# Mutating a minibinder against a DUF1641 protein

The target is a DUF1641 domain-containing protein from Eubacteriales.

Target sequence: MSDEIPVKEIGQLLEDVSEKLPKILNGIMDTLYSAESGRKVGQAVGGFYKELIDSGIPSEDALKMAKDFMFSIKDMANAFGSKTGKSE

Starting binder sequence: SAEAEKRYEAEEEEMRKLAAAQTEAAVAELERRKGAEDPKTKRAAALQRQVSAEFFERSRLTFRAMGLPPAGLLPVHLIFNMLVLSKLLKH

The predicted pose of the binder on its target:
């Protein structure tokens, strides 16, 4: 069996994530205007953490990344809300 | 306005620099786990850098098209950067 670098798989990941990015961001924006946004953020962060663990990231690093992800979502929500609060 | 565009572009450039730093942190972890001297590790590091830079530019254009502030580029890049690292660590 070849011990080759997964160039094709990584290239496909680039294409798939890039293509889906607008829909993902629109979904996040729709969620941020929901009354249940706090619970949805918690669920997303938990899922993200599990993906990191399943991918072999050490748990200490994965937890830090998940916390950063959670704060990044909240920072994005604050930035979007602040920008829409200004005329033009 | 020309002033708003200049501020937006400056923020994009700052995010690019920070994203590049995230990529180098991922490469450092890859090298630590797999051995920096291994030719396979060197190829993996090059791939990590290449696809992360390409993803940043695609994300940047998407953010512009959607009118989103550039600060959001960094967490998006972190997620992608870590997904790539995870796949490279599995192989």
């Amino acid at each position: 069996m070849s011990d080759e670098i997964p160039v094709k798989e990584i290239g496909q990941l680039l294409e798939d994530v890039s293509e889906k990015l607008p829909k993902i961001l629109n979904g996040i924006m729709d969620t941020l205007y929901s009354a249940e946004s706090g619970r949805k953020v918690g669920q997303a962060v938990g899922g993200f953490y599990k993906e990191l663990i399943d991918s072999g990231i050490p748990s200490e690093d994965a937890l830090k990344m998940a916390k950063d992800f959670m704060f990044s979502i909240k920072d994005m929500a604050n930035a979007f809300g602040s920008k829409t609060g200004k005329s033009e | 306005s020309a002033e708003a565009e200049k501020r937006y572009e400056a923020e994009e450039e700052e995010m690019r620099k920070l994203a590049a730093a995230q990529t180098e942190a991922a490469v450092a972890e890859l090298e630590r786990r797999k051995g920096a001297e291994d030719p396979k590790t060197k190829r993996a590091a090059a791939l990590q850098r290449q696809v992360s830079a390409e993803f940043f530019e695609r994300s940047r254009l998407t953010f512009r098209a959607m009118g989103l502030p550039p600060a959001g580029l960094l967490p998006v890049h972190l997620i992608f950067n870590m997904l790539v690292l995870s796949k490279l660590l599995k192989h």

All structures and binding outcomes here are computer predictions, not measurements.

## Round 1: L78K

L78, in the binder's helix 3, has no steady contact with the target. Would L78K be considered an affinity-maturing change?

Yes, it is predicted to mature affinity. The lysine only grazes target S72, while elsewhere binder R43 gains a salt bridge with target D3. A polar side chain may suit this edge of the interface better than an unused leucine. The L78K design becomes the baseline, the best so far, on which later mutations are made and judged.

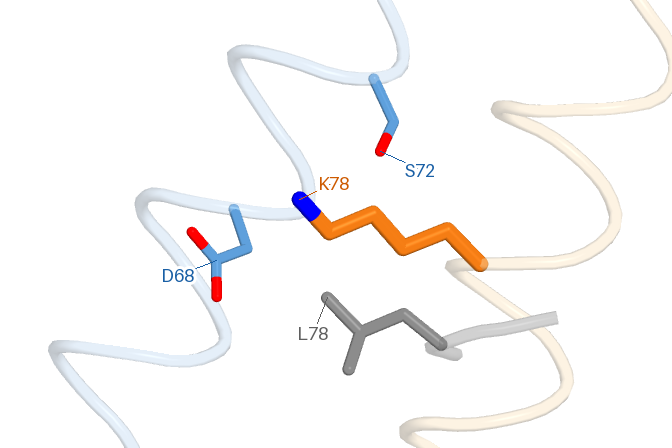
Binder mutation L78K near target D68 and S72, with the old side chain in gray, the new one in orange and target residues in blue. Only one of the repeated predictions is pictured each time, with dashes for its possible hydrogen bonds; a bond that most other predictions lack is treated as absent in the text.

## Round 2: I79A and S86A

In binder helix 3, I79 rests against target F69 and S72, and S86 against target I57 and M65. Is predicted binding increased, decreased or unchanged by I79A with S86A?

Essentially unchanged. A79 contacts target F48 and F69, and A86 lightly brushes the serine's former partners. Alanine favors helices, which may offset the lost bulk. Neither mutation is kept.

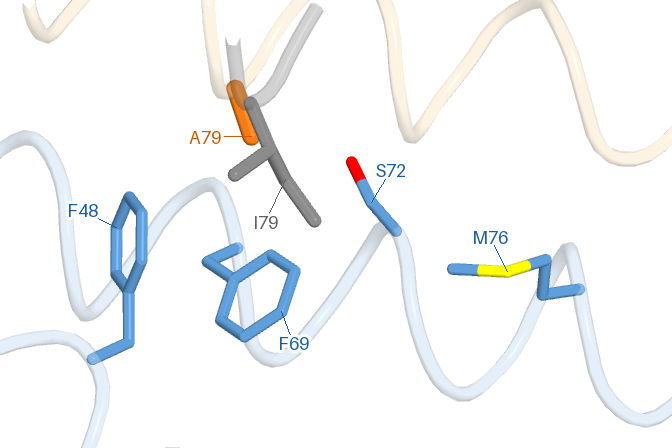
Binder mutation I79A with target F48, F69, S72 and M76.

## Round 3: M82H

M82, also in binder helix 3, lies against target M65, D68 and F69. What happens to modelled binding if we go with M82H?

Very little. The histidine keeps target M65 and trades D68 and F69 for F48. Its ring seems an adequate substitute in this largely nonpolar patch, but the baseline retains methionine.

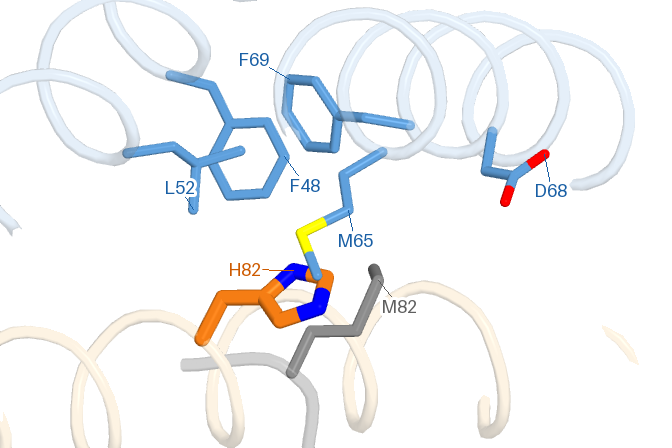
Binder mutation M82H with target F48, L52, M65, D68 and F69.

## Round 4: R7N

R7, in binder helix 1, makes no lasting contact with the target. Is the interaction likely to be reinforced by R7N?

No, it is predicted to stay as it is. The asparagine does not engage the target either, so losing the charge probably matters little. The baseline stands.

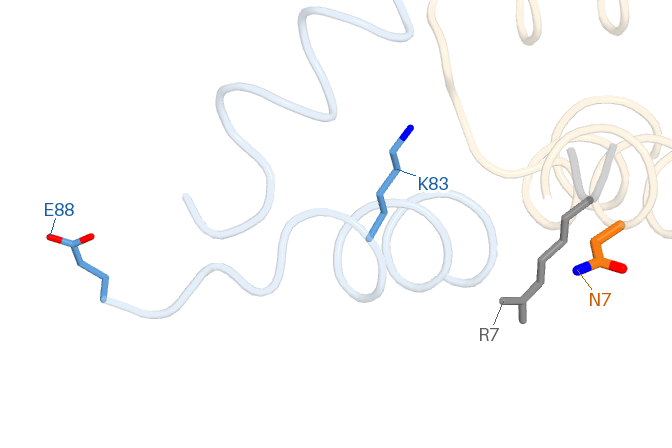
Binder mutation R7N with target K83 and E88.

## Round 5: R7A and R33E

Like R7, binder R33 sits in helix 1 with no steady target partner in the baseline. What do R7A and R33E together do to predicted affinity?

Nothing meaningful. Neither new residue finds a partner, which probably explains why even a charge reversal passes unnoticed. Both mutations are dropped.

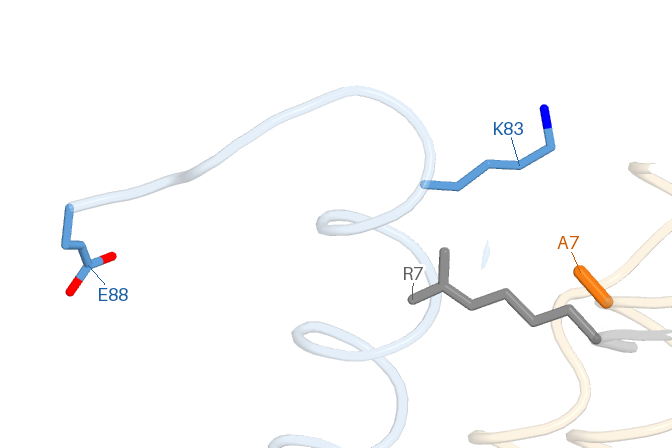
Binder mutation R7A with target K83 and E88.

## Round 6: A21K and K87I

Binder A21, in helix 1, has no regular target contact. Binder K87, in helix 3, lies along target E9, I10 and L13 and forms a salt bridge with E9. Does combining A21K with K87I compromise recognition of the target?

No, predicted recognition is about the same. K21 stays out of contact, while I87 gives up the salt bridge and nestles against target P6, E9 and I10. Nonpolar packing may make up for the lost charge pair. The baseline does not change.

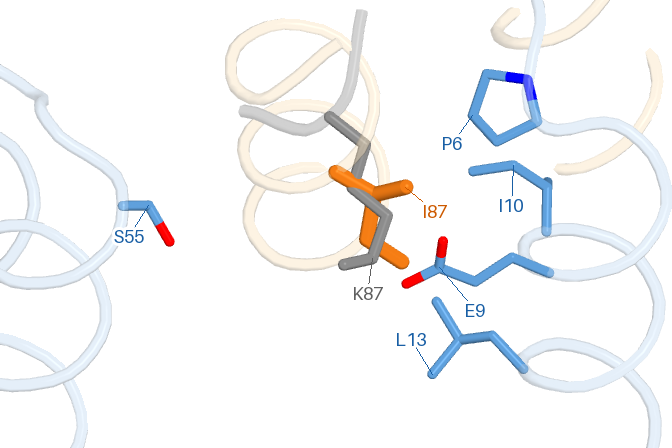
Binder mutation K87I with target P6, E9, I10, L13 and S55.

## Round 7: K78S

Binder K78, introduced in round 1, only skims target S72. Would K78S count as affinity maturation?

No, computed affinity stays flat. The serine forms a hydrogen bond with target S72. Since it does about as well as lysine, the earlier gain may owe more to replacing leucine with something polar than to adding positive charge. K78 stays.

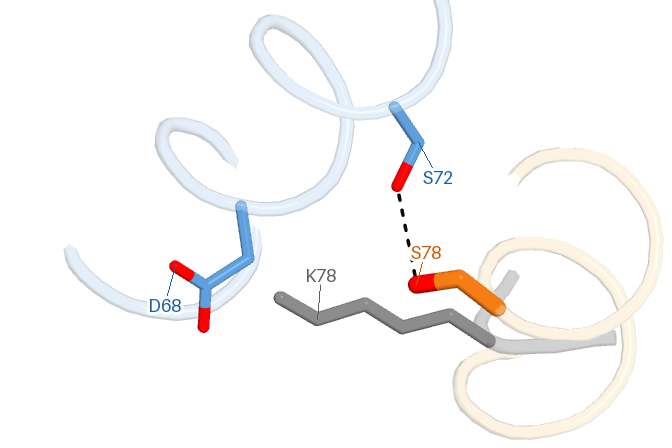
Binder mutation K78S with target D68 and S72.

## Round 8: M66R and K90R

M66, in binder helix 2, presses against target P22 and L25, while K90, in helix 3, has no steady partner. Is modelled binding increased, decreased or unchanged by M66R with K90R?

Decreased. R66 hydrogen-bonds to target N26 but loses the methionine's packing, and R90 meets target S55. Trading a hydrophobic contact for a polar one is a plausible cause, though the two mutations are not tested separately. Neither is carried forward.

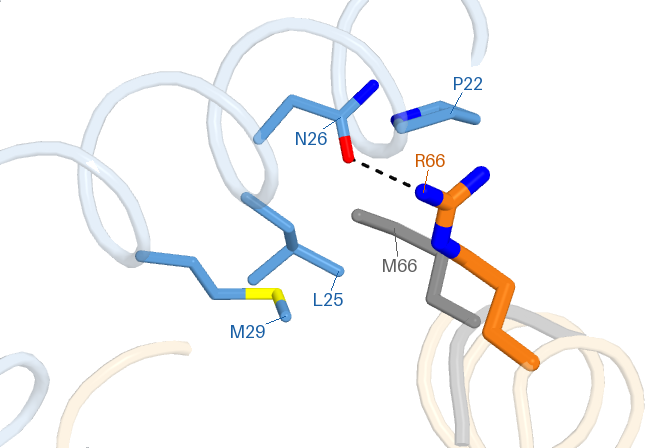
Binder mutation M66R with target P22, L25, N26 and M29.

## Round 9: F55I and L83V

F55, in binder helix 2, covers target L14 and V17. L83, in binder helix 3, contacts target L13 and F48. What happens to predicted binding with F55I and L83V?

It gets much weaker, and the binder can no longer be placed reliably on the target. Both replacements are smaller and beta-branched, so they may leave gaps in the hydrophobic interface and fit less well in helices. Either could be responsible, and both are discarded.

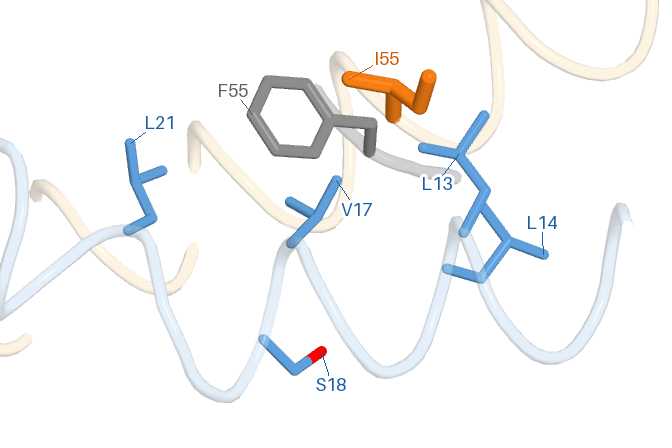
Binder mutation F55I with target L13, L14, V17, S18 and L21.

## Round 10: R58I and S59F

In binder helix 2, R58 runs along target L14 and S18 and makes a salt bridge with E15. Its neighbor S59 just reaches target L21. Are R58I and S59F likely to reinforce the interaction?

No, they are predicted to undermine it severely, leaving no trustworthy bound arrangement. Isoleucine cannot form the salt bridge, and phenylalanine may be too bulky for the serine's space, but these possibilities cannot be separated. The baseline is retained.

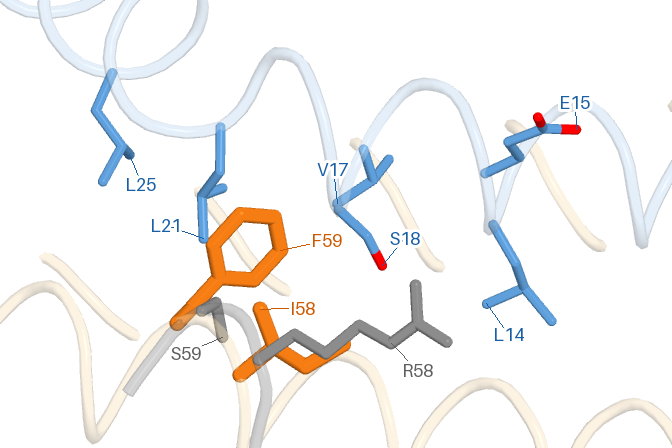
Binder mutations R58I and S59F with target L14, E15, V17, S18, L21 and L25.

## Round 11: E11D

E11, in binder helix 1, makes glancing contact with target K83. What does E11D do to the binder's expected affinity?

Affinity holds steady in the prediction. The shorter aspartate loses that contact, which suggests it contributes little. The mutation is not adopted.

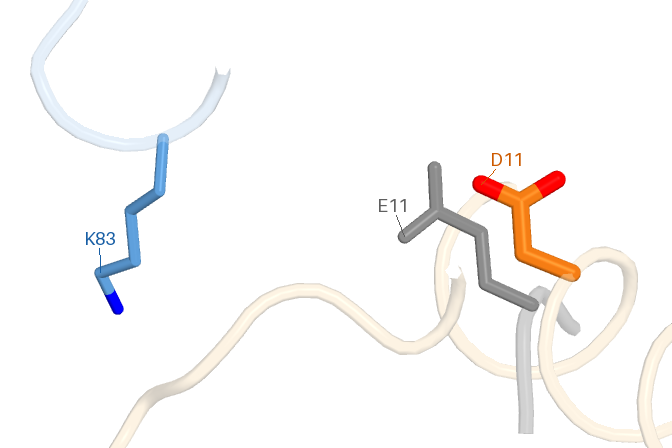
Binder mutation E11D with target K83.

## Round 12: F55V and S59T

Binder F55 sits on target L14 and V17, and binder S59 at the fringe of target L21. Do F55V and S59T compromise recognition?

Yes, predicted recognition suffers badly, and the bound arrangement is again uncertain. As in round 9, a smaller, branched residue replaces the aromatic ring, which points to a need for F55. However, S59 has also changed in both this round and round 10, so threonine may share the blame. Neither mutation is kept.

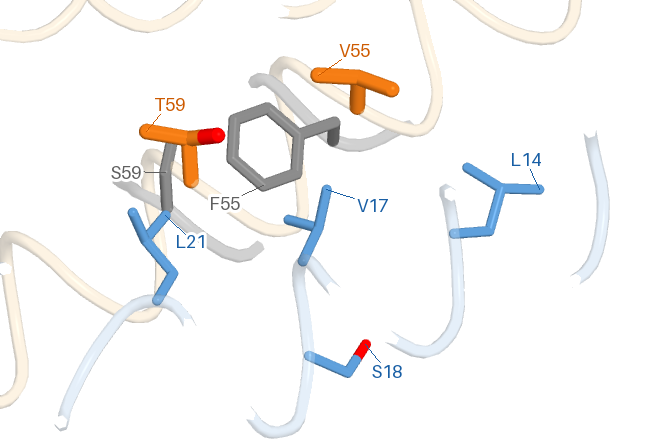
Binder mutations F55V and S59T with target L14, V17, S18 and L21.

## Round 13: R33N and K40Y

Binder R33 has no stable target contact. K40, in binder helix 2, leans on target D3 and I5 and hydrogen-bonds to the D3 backbone. Would R33N with K40Y be an affinity-maturing change?

No, modelled affinity stays level. N33 makes no steady contact, and Y40 preserves the packing without the hydrogen bond. The target's N-terminal stretch may be flexible enough to accept either side chain. The baseline stays.

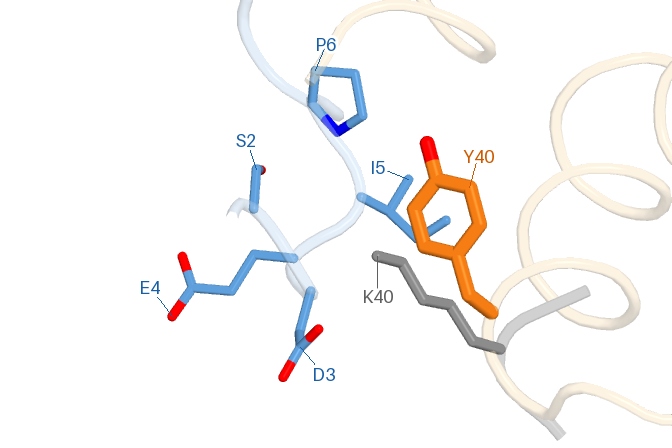
Binder mutation K40Y with target S2, D3, E4, I5 and P6.

## Round 14: R33L and M82L

Binder R33 still lacks a steady partner, while binder M82 contacts target M65, D68 and F69. Is predicted binding increased, decreased or unchanged by R33L with M82L?

Increased. L33 brushes target D61, L82 keeps the methionine's partners, and nearby binder I79 gains contact with target I73. Leucine is less flexible than methionine and may settle more readily into this patch, although the gain cannot be assigned to either mutation alone. Both join L78K in the baseline.

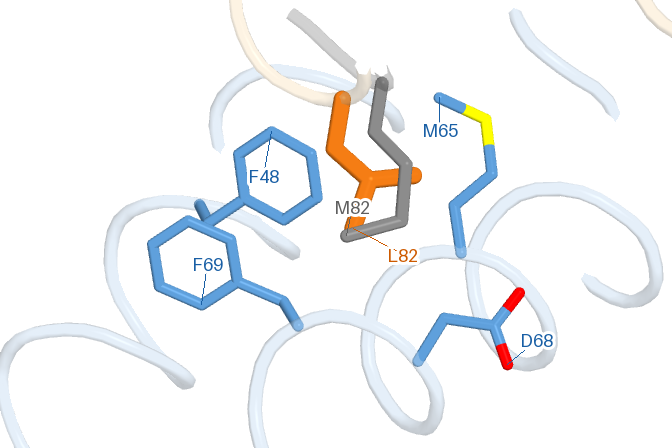
Binder mutation M82L with target F48, M65, D68 and F69.

## Round 15: I79F

Binder I79 now touches target F69, S72 and I73. What happens to computed binding if we go with I79F?

It is roughly unchanged. The ring keeps target F69 and I73 and exchanges S72 for M76, while other packing is lost, including binder L82 against target M65. Together with round 2, this suggests that the position accepts nonpolar residues of quite different sizes. I79 stays.

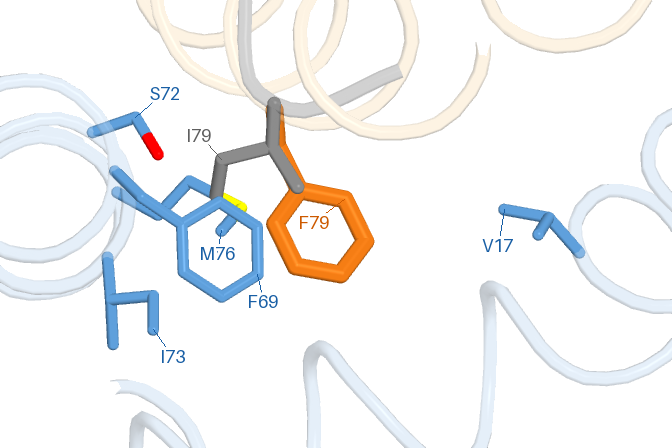
Binder mutation I79F with target V17, F69, S72, I73 and M76.

## Round 16: Q48M and K87I

Q48, in binder helix 2, has no steady target contact. Binder K87 lies against target E9, I10 and L13, with its salt bridge to E9. Is the interaction likely to be reinforced by Q48M and K87I?

Yes, it is predicted to be reinforced. M48 stays clear of the target, and I87 again contacts target P6, E9 and I10. The contacts do not explain the gain, since the same I87 packing brings none in round 6. The difference could lie in the accompanying mutation or the updated baseline. Both mutations are carried forward.

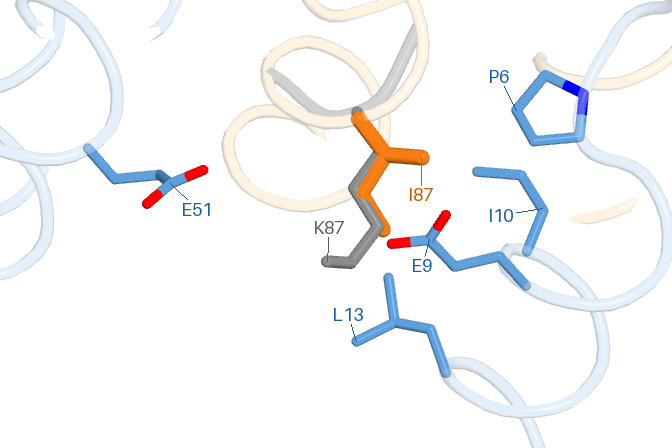
Binder mutation K87I with target P6, E9, I10, L13 and E51.

## Round 17: L82K

Binder L82 fits against target M65, D68 and F69. What does L82K do to predicted affinity?

It lowers it sharply. The lysine forms a salt bridge with target D68 but loses M65 and F69, and the bridge between binder R32 and target D61 also disappears. Methionine, histidine and leucine all maintain contact with this hydrophobic patch, so the new charge pair probably cannot repay abandoning it. L82 is retained.

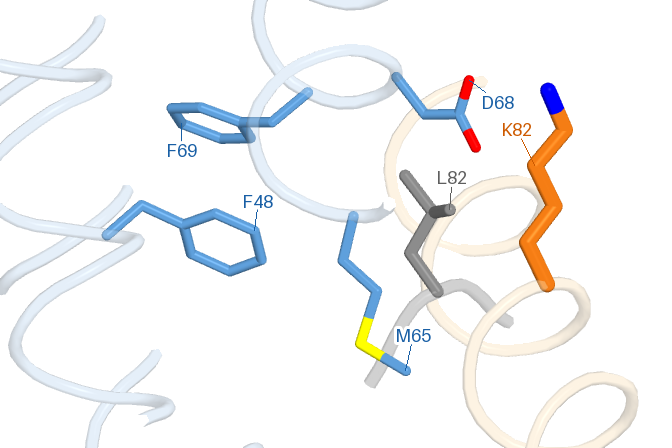
Binder mutation L82K with target F48, M65, D68 and F69.

## The best design

The best design comes from round 16 and carries R33L, Q48M, L78K, M82L and K87I. It is predicted to bind far better than the starting binder, with a confidently modelled interface.

Final binder sequence: SAEAEKRYEAEEEEMRKLAAAQTEAAVAELERLKGAEDPKTKRAAALMRQVSAEFFERSRLTFRAMGLPPAGLLPVHKIFNLLVLSILLKH

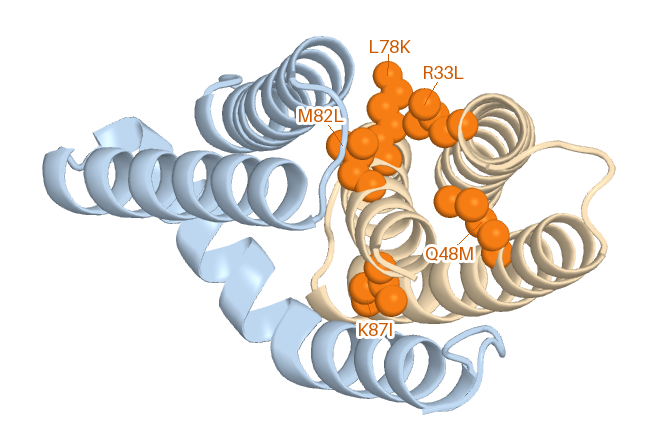
The whole final complex, with the target in pale blue, the binder in pale orange and side chains that differ from the start as orange spheres.

## What this target wants from a binder

The predictions favor broad hydrophobic packing by binder helices 2 and 3. In helix 2, they favor aromatic F55 over target L14 and V17, R58 paired with target E15, a small S59 beside target L21, and nonpolar M66 against target P22 and L25. These preferences all rest on paired mutations, so each residue's share is uncertain.

In helix 3, the clearest preference is for an uncharged residue at binder position 82, such as leucine, against target M65 and F69. The best design also places L83 on target L13 and I87 against target P6 and I10, without needing a salt bridge to E9. Position 78 does better with a polar residue than with leucine, while position 79 tolerates small and large nonpolar side chains. The substitutions tried at binder positions 7, 11, 21 and 40 make little difference.

The predictions argue against shrinking binder F55 and L83 together, against changes that enlarge S59 while removing F55 or R58, and against giving up hydrophobic packing for a salt bridge or hydrogen bond, most clearly at position 82 and possibly at 66.